Q: What is the target, and what does the binder start from?

A: The target is a C-type lectin domain-containing protein, and the sequence here may be only one domain of it. C-type lectin domains are best known as a fold that often recognizes carbohydrates. Every structure and outcome described here is computed; nothing was measured in an assay. The binder is a 93-residue miniprotein with helices and a small sheet.

Target sequence: MRANHLDNAFLMSVWKCCPEGWRPFQESCYYFSDDQMPWNESQQKCSGMGSQLVVINTEAEQEIQMKYRQNGINLYIGLQAQEAGQWRWADQTPYNVTAAFWRPGEPSDDPNELCVVIHHKTENLQNWNDVPCTTRSSRICETAAETL

Starting binder sequence: MLTKEQVEEQLDEIKETLKKYESKMAGVKGKGIPKEAYEKGMKELLKNLEELLSSGKVKPNDKIILFLMVGKDSMELIVMVPKKQYIFTQPLN

Predicted complex (target, then binder):
Amino acid sequence: MRANHLDNAFLMSVWKCCPEGWRPFQESCYYFSDDQMPWNESQQKCSGMGSQLVVINTEAEQEIQMKYRQNGINLYIGLQAQEAGQWRWADQTPYNVTAAFWRPGEPSDDPNELCVVIHHKTENLQNWNDVPCTTRSSRICETAAETL
Amino acid sequence: MLTKEQVEEQLDEIKETLKKYESKMAGVKGKGIPKEAYEKGMKELLKNLEELLSSGKVKPNDKIILFLMVGKDSMELIVMVPKKQYIFTQPLN
């Protein structure tokens, strides 16, 4: 691979690729599953594919997750709590409440609802819902795109 | 706005990189696709890219990210520029 260097008005382009069946966005690849399972098993499935449950950092990233979801299917994301209100991302990215996309009135105060899905019936960007982590749901996995 | 010369230089570098990694790209997605169909599709996708680079929608010093996605029935070139993406799709039938 030869490194390109920029001239004054020269573009820098980079080729990237995703595994077959994964959808690209920016620096990442995303996999939308059809099978349903609890949160821990969902995380293990993503890990087995060299990935993790999706971490949503920006509105643009939230928009693409909505764009590719199937109707009627909830989707686990990589947000989990050990105690109500103590949300942590799977990749240790700090949780920021002002960058969250909760449904109105969520998250609940229920101490048993410690995992998060994208809710299938909510048709706007504010569609996160807390659920018990034993709930069976599909998932979104995320991995870095390979630079060629 | 890119000049004609800048577009040509960028396309040459993009094509050189694609040629260098063509077998890896084809191997990742190449099963079931005749080479002639792939080459014809690629030529059209690169023509779409040239038109995009010439359009004024890509500025000098923009960083762009390119994805090539090849399925059974189509090829897609996804071009990501700051704050926007363009998707070009070419059928393989």
């Amino acid at each position: 691979m030869r490194a390109n260097h920029l001239d004054n008005a020269f573009l820098m382009s980079v080729w990237k690729c995703c595994p077959e069946g994964w959808r690209p966005f920016q620096e990442s690849c995303y996999y939308f599953s059809d099978d349903q399972m609890p949160w821990n098993e969902s995380q293990q499935k993503c890990s087995g594919m060299g990935s993790q449950l999706v971490v949503i950092n920006t509105e643009a990233e939230q928009e693409i997750q909505m764009k590719y979801r199937q109707n009627g299917i909830n989707l686990y994301i990589g947000l989990q709590a050990q105690e109500a209100g103590q949300w942590r991302w799977a990749d240790q990215t700090p949780y920021n409440v002002t960058a969250a996309f909760w449904r109105p009135g969520e998250p609940s105060d229920d101490p048993n609802e410690l995992c998060v899905v994208i809710h299938h019936k909510t048709e706007n960007l504010q569609n996160w819902n807390d659920v018990p982590c034993t709930t069976r749901s599909s998932r979104i996995c995320e991995t870095a795109a390979e630079t060629l | 706005m890119l000049t004609k010369e800048q577009v040509e230089e960028q396309l040459d570098e993009i094509k050189e990189t694609l040629k260098k990694y063509e077998s890896k790209m084809a191997g990742v997605k190449g099963k079931g696709i005749p080479k002639e169909a792939y080459e014809k599709g690629m030529k059209e996708l690169l023509k779409n890219l040239e038109e995009l680079l010439s359009s004024g929608k890509v500025k000098p010093n923009d960083k762009i990210i390119l994805f090539l996605m090849v399925g059974k029935d189509s090829m897609e070139l996804i071009v990501m520029v700051p704050k926007k993406q363009y998707i070009f799709t070419q059928p393989l039938n």

Q: Where on the target does the binder sit?

A: The site centers on a target strand, Ser13 to Lys16, and the loop before it, Phe10 to Met12. Beside these lie Cys17, Cys18 and Glu20, a second strand from Arg23 to Phe25, the loop residues Gln26 and Glu27, and Leu148 near the chain's end. It is a largely greasy surface with exposed strand backbone and a few charges. The binder lays its first strand along the target's Ser13 to Lys16 strand, pairing backbone to backbone, and sets its first helix over Phe10, Leu11, Trp15 and Leu148.

Q: The first change is Glu13Arg, in the binder's first helix. Glu13 rests against the target's Phe10. What happens when its negative charge becomes a positive one?

A: The change is predicted to strengthen binding, and this becomes the best design so far. Arg13 makes only a slight contact with the target's Leu11, so it touches less than Glu13 did. The contacts therefore don't explain the gain; the reversed charge may suit this edge of the site better.

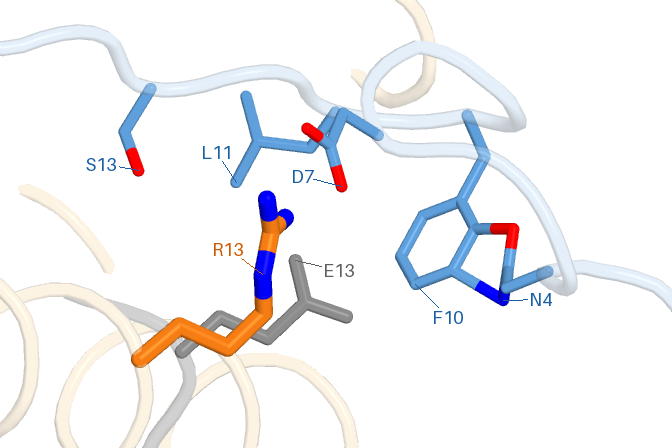
Close-up of Glu13Arg, with the old side chain in gray, the new one in orange and the target's Asn4, Asp7, Phe10, Leu11 and Ser13 in blue. These views use one predicted model apiece and draw its polar contacts as dashes; the text goes by what most predictions agree on, which may be fewer bonds.

Q: Next, with Arg13 kept, comes Met80Asn in the binder's second strand. Met80 lies against the target's Phe25 and Gln26. Can a short polar side chain take the place of a long greasy one?

A: Predicted affinity rises, and the design with Asn80 is now the best so far. The Asn80 side chain hydrogen-bonds to the backbone of the target's Gln26 and still packs against that residue. Nearby, the binder's Ile65 now packs on Gln26, the backbone of Val81 hydrogen-bonds to Gln26, and the Gln85 side chain hydrogen-bonds to the backbone of Pro24. Leu68 loses its packing on Trp15. A likely reason for the gain is that asparagine's amide can hydrogen-bond well to exposed backbone, which methionine cannot.

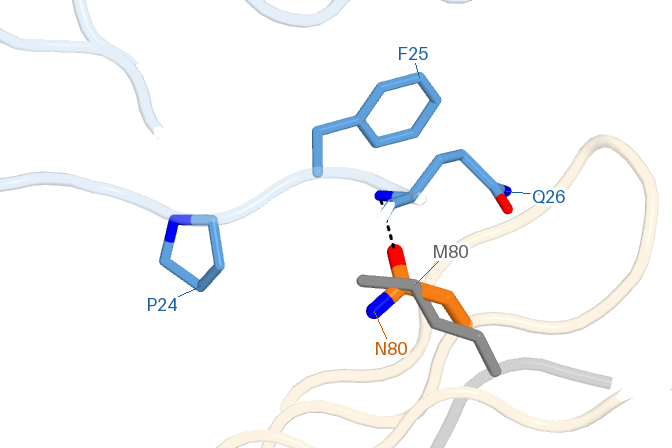
Close-up of Met80Asn beside the target's Pro24, Phe25 and Gln26.

Q: Two changes now arrive together in the first helix, Gln10Lys and Ile14Val. Gln10 packs on the target's Leu11 and hydrogen-bonds to Ser13. Ile14 packs on Ser13 and Trp15, and its backbone hydrogen-bonds to Trp15. How does the pair fare?

A: This design is less likely to bind, by the model, so neither change is kept. Lys10 makes only light contact with Phe10, Leu11 and Met12, and Val14 keeps Trp15 but not Ser13. The binder's Met25 also drops its packing on Trp15 and Leu148. Valine is smaller than isoleucine and may fill the site less well, but the pair cannot show which change does the harm.

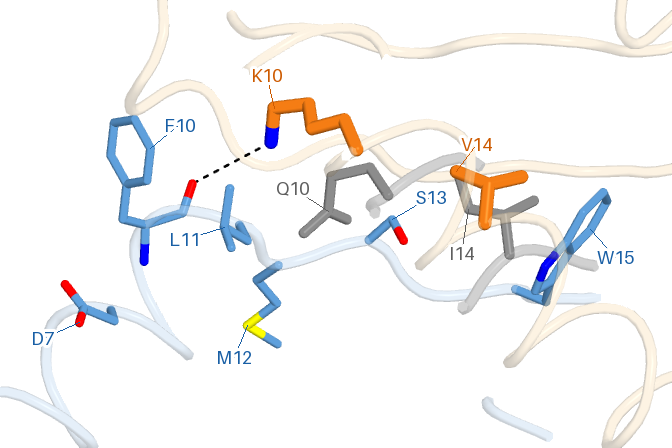
Close-up of Gln10Lys and Ile14Val beside the target's Asp7, Phe10, Leu11, Met12, Ser13 and Trp15.

Q: Lys84Asp is a single change in the binder's third strand. Lys84 only grazes the target's Gln26. Does its charge matter?

A: Predicted affinity falls sharply, and the change is dropped. The model no longer settles on a trustworthy placement for the binder, so there are no new contacts to read. So light a contact does not account for so large a loss; the swap from positive to negative charge is the plainest suspect.

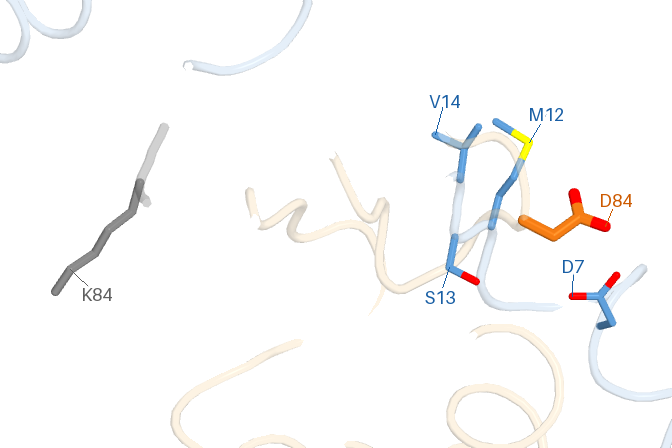
Close-up of Lys84Asp, with the variant laid onto the earlier design's pose, beside the target's Asp7, Met12, Ser13 and Val14.

Q: Ala26Ser alters a loop after the first helix. Ala26 lightly touches the target's Cys18 and Glu20. Does one added hydroxyl register?

A: Predicted binding is about the same, and the best design so far stays in place. Ser26 has the same light contacts as Ala26, while the binder's Gln6 loses its packing on Phe10. The small change in size probably matters little where contact is already slight.

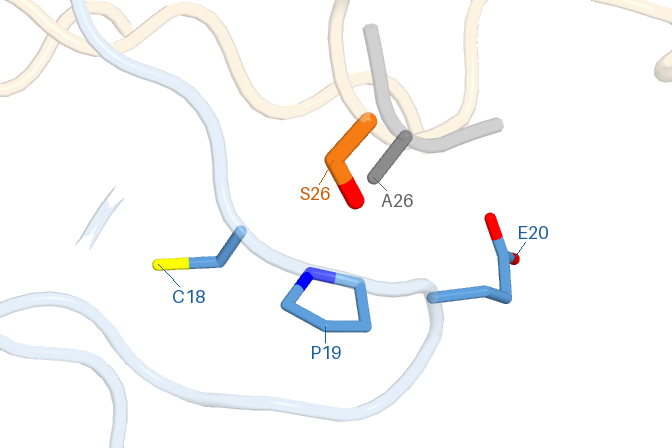
Close-up of Ala26Ser beside the target's Cys18, Pro19 and Glu20.

Q: Ala26Phe tries the same loop position, with its light touch on Cys18 and Glu20, but adds a large aromatic ring. What does the bulk do?

A: The model sees essentially no difference in binding, and Ala26 remains. Phe26 has no lasting contact with the target. An aromatic ring can only add grip where it finds a surface, and here it seems to find none.

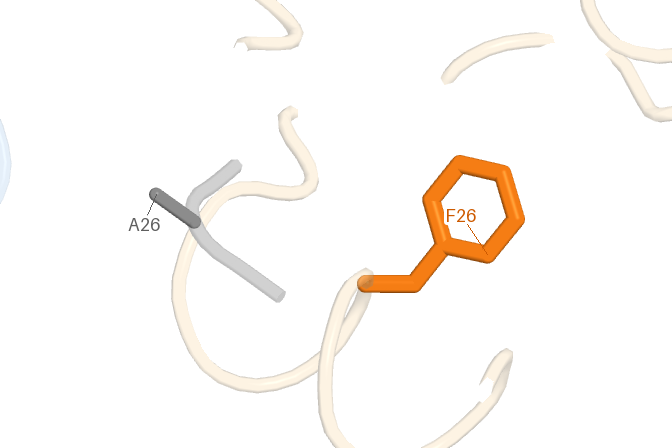
Close-up of Ala26Phe, with the old binder laid onto the new pose and no target residue close enough to be drawn.

Q: Asp62Gln and Lys84Asp are made together. Asp62, in the loop before the first strand, brushes the target's Phe10, Leu11 and Met12, and Lys84 grazes Gln26. What does the combination do?

A: It is predicted to weaken binding greatly, and neither change is carried forward. Again the model gives no reliable pose. Lys84Asp had a similarly large cost on its own, so it could account for this result, and the effect of Asp62Gln stays hidden.

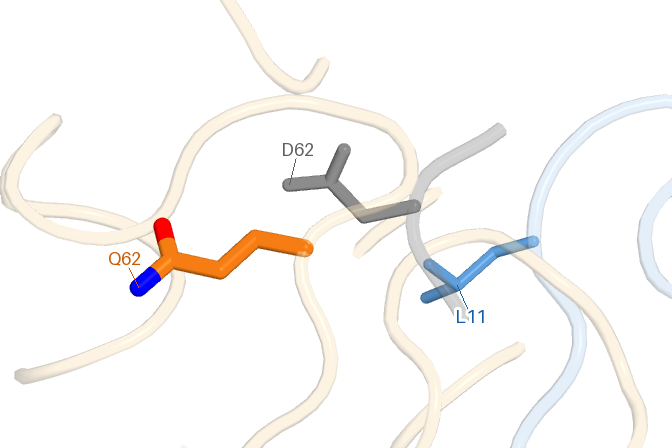
Close-up of Asp62Gln, with the variant laid onto the earlier design's pose, beside the target's Leu11.

Q: Glu8Lys reverses a charge in the first helix, at a residue with no lasting contact with the target. Is a charge swap felt from there?

A: Predicted affinity barely moves, and Glu8 stays. Lys8 has no lasting contact either. With nothing on the target held by either side chain, a neutral result is unsurprising.

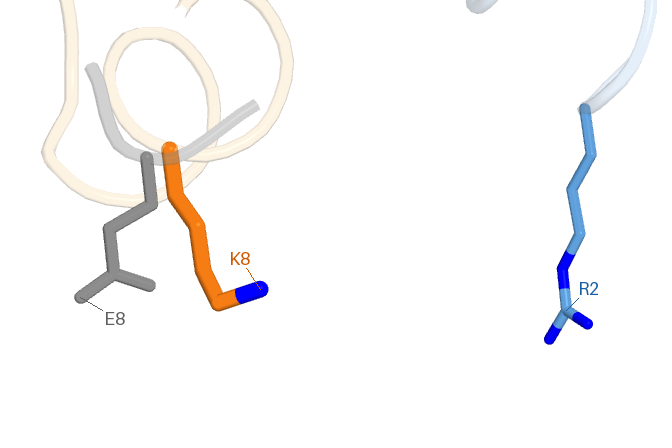
Close-up of Glu8Lys beside the target's Arg2.

Q: Arg13Glu restores the original residue in the first helix, and Asp62Gln comes with it. Arg13 now has no lasting contact, while Asp62 lightly touches Phe10, Leu11 and Met12. How does this pair do?

A: The design is much less likely to bind, by the model, and the best design so far keeps Arg13 and Asp62. No dependable pose emerges. The starting binder carried Glu13 and was still placed on the site, so glutamate there does not by itself rule out a pose. The contacts don't explain the size of the fall, and the two changes cannot be separated.

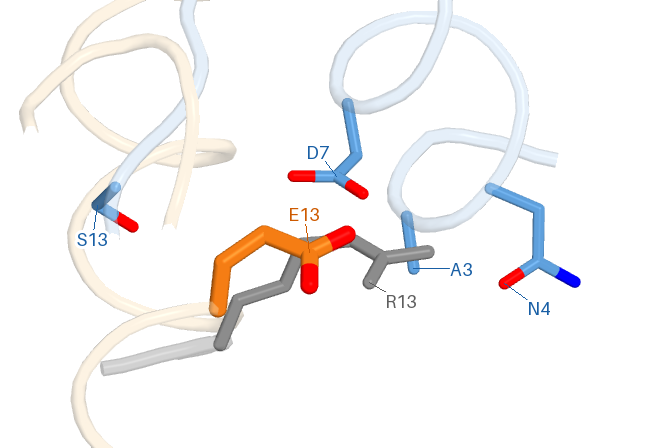
Close-up of Arg13Glu, with the variant laid onto the earlier design's pose, beside the target's Ala3, Asn4, Asp7 and Ser13.

Q: Gln6Tyr and Asn80Arg are made together. Gln6, in the first helix, packs on the target's Phe10; Asn80 packs on Gln26 and hydrogen-bonds to its backbone. Do larger side chains help?

A: They are predicted to weaken binding by a wide margin, and both are set aside. The model has no confidence in where this binder sits. Arginine is longer than asparagine and charged, so it may not fit the same place, but Tyr6 could equally be at fault.

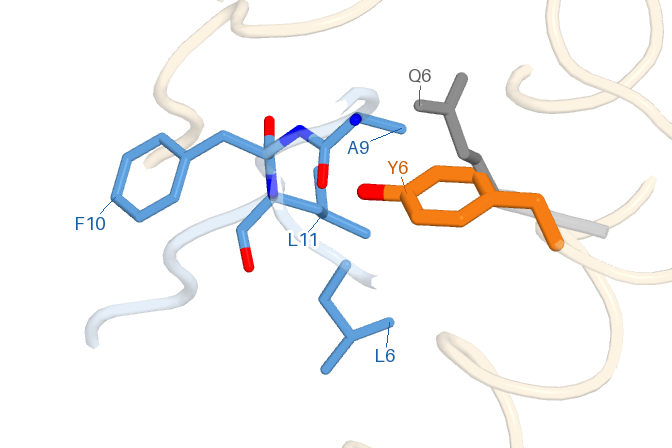
Close-up of Gln6Tyr beside the target's Leu6, Ala9, Phe10 and Leu11.

Q: Phe67Glu and Asn80Lys change both strands of the binder's sheet. Phe67 packs on the target's Lys16, Cys17, Cys18, Pro24 and Ala145, and Asn80 holds Gln26 as before. What follows?

A: Predicted affinity drops steeply, so Phe67 and Asn80 stay. The pose is lost here too. Glutamate cannot replace the greasy aromatic surface of phenylalanine, which is a likely part of the loss, though Asn80Lys may share in it.

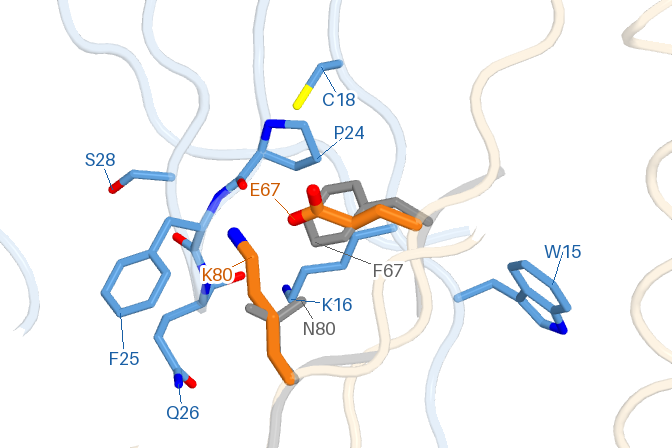
Close-up of Phe67Glu and Asn80Lys, with the variant laid onto the earlier design's pose, beside the target's Trp15, Lys16, Cys18, Pro24, Phe25, Gln26 and Ser28.

Q: Ile14Thr returns to the first helix. Ile14 packs on Ser13 and Trp15, with a backbone hydrogen bond to Trp15. Can a smaller, more polar side chain serve?

A: By the model, binding is about level, and Ile14 is retained. Thr14 still packs on Trp15 but loses Ser13 and the backbone hydrogen bond, while the binder's Arg13 gains packing on Phe10. That gain may offset the losses.

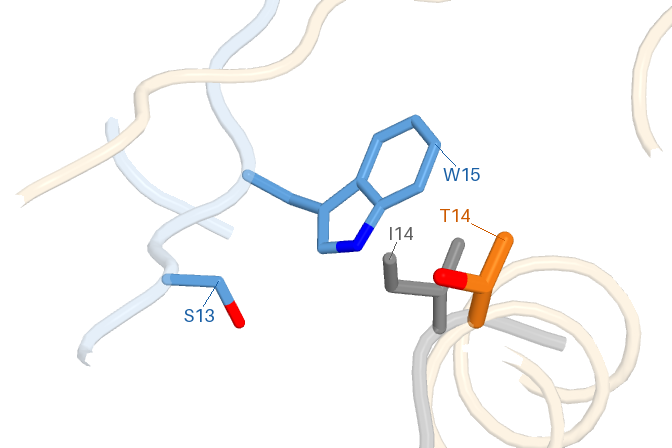
Close-up of Ile14Thr beside the target's Ser13 and Trp15.

Q: Met25Leu swaps one greasy side chain for another near the end of the first helix. Met25 packs on the target's Trp15 and Leu148. Does the shape matter?

A: No clear change in binding is predicted, and Met25 stays. Leu25 packs on the same two residues, though Gln6 loses its contact with Phe10. Both side chains are greasy and similar in size, which probably explains the tie.

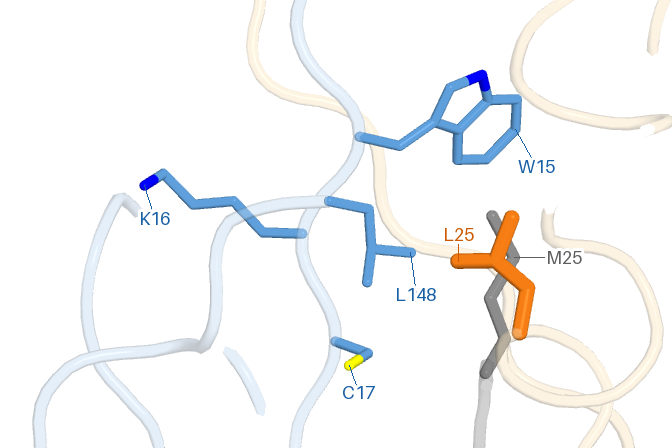
Close-up of Met25Leu beside the target's Trp15, Lys16, Cys17 and Leu148.

Q: Ile64Leu and Lys83Tyr come as a pair. Ile64, in the first strand, packs on Leu11 and Ser13 and pairs backbone to backbone with Met12 and Val14. Lys83, in a loop, skims Gln26. What do they do?

A: The predicted result is a near match for the best design so far, which is left unchanged. Leu64 keeps all of Ile64's contacts, and Tyr83 still only skims Gln26. Leucine and isoleucine are equally greasy, in keeping with the unchanged contacts.

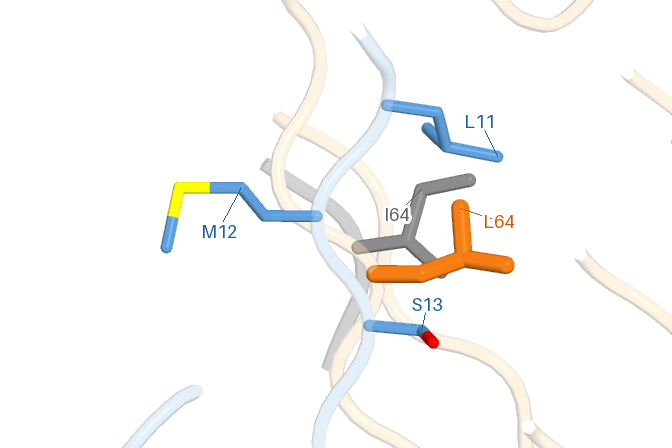
Close-up of Ile64Leu beside the target's Leu11, Met12 and Ser13.

Q: Leu68Asn and Lys83Asn are introduced together. Leu68, in the first strand, lightly touches the target's Trp15, and Lys83 skims Gln26. What do two asparagines bring?

A: This design is more likely to bind, by the model, and both changes are kept. Asn68 still touches Trp15 only lightly; Asn83 skims Gln26 and now Ala60 as well. These small differences don't explain the gain, and the credit cannot be divided between the two.

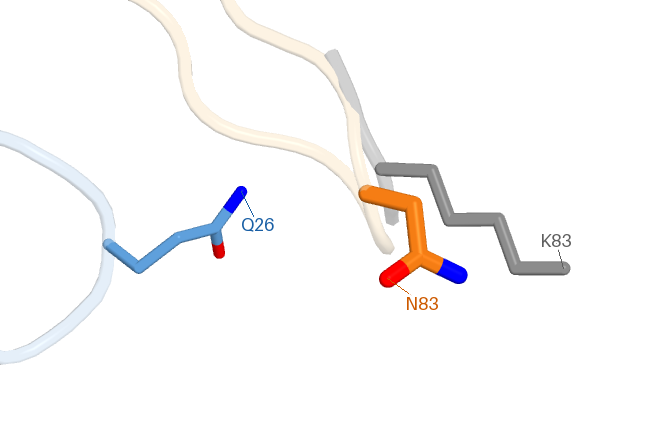
Close-up of Lys83Asn beside the target's Gln26.

Q: Which design is the overall best?

A: It is this last one, carrying Glu13Arg, Met80Asn, Leu68Asn and Lys83Asn. It is predicted to bind far better than the starting binder, and the model is confident of its interface.

Final binder sequence: MLTKEQVEEQLDRIKETLKKYESKMAGVKGKGIPKEAYEKGMKELLKNLEELLSSGKVKPNDKIILFNMVGKDSMELIVNVPNKQYIFTQPLN

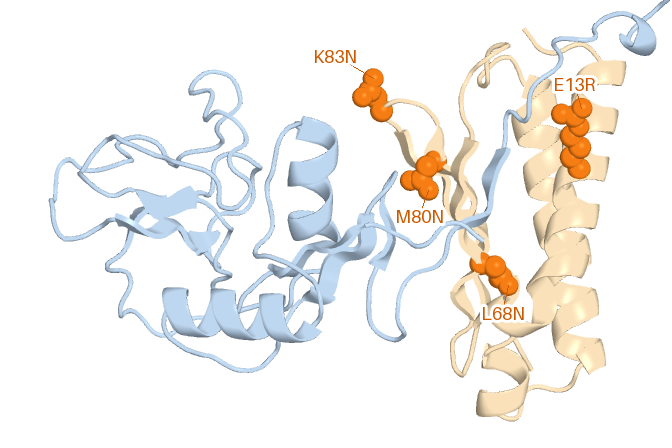
The whole final complex, with the target in pale blue, the binder in pale orange and the side chains that differ from the start as orange spheres.

Q: What does this target want from a binder?

A: The predictions favor a strand that pairs with the target's Ser13 to Lys16 strand, as binder residues 64 and 66 do through their backbones. Position 64 accepts isoleucine or leucine. Around Trp15 and Leu148 they favor greasy side chains: Leu18, Leu77 and Met25, where leucine serves equally well. Position 14 also meets Trp15 and tolerates threonine; valine was tried only alongside Gln10Lys, in a weaker design. Phe67 covers Lys16, the two cysteines and Pro24, and a large greasy residue looks best there, though its one replacement, glutamate, came with another change.

Facing Gln26, position 80 favors a short, neutral side chain that can hydrogen-bond to backbone. Arginine and lysine there both appeared in designs with large predicted losses, each beside a second change. Charges can be matched at the rim: in the final model Lys31 pairs with the target's Glu20, Lys63 with Glu27, and Glu76 with Arg23. Position 13 favors arginine over glutamate.

The clearest thing to avoid is aspartate at position 84, costly even alone. Asp62Gln is a caution only, since it was never tried by itself. Positions 8 and 26 offer little to gain from the changes tried.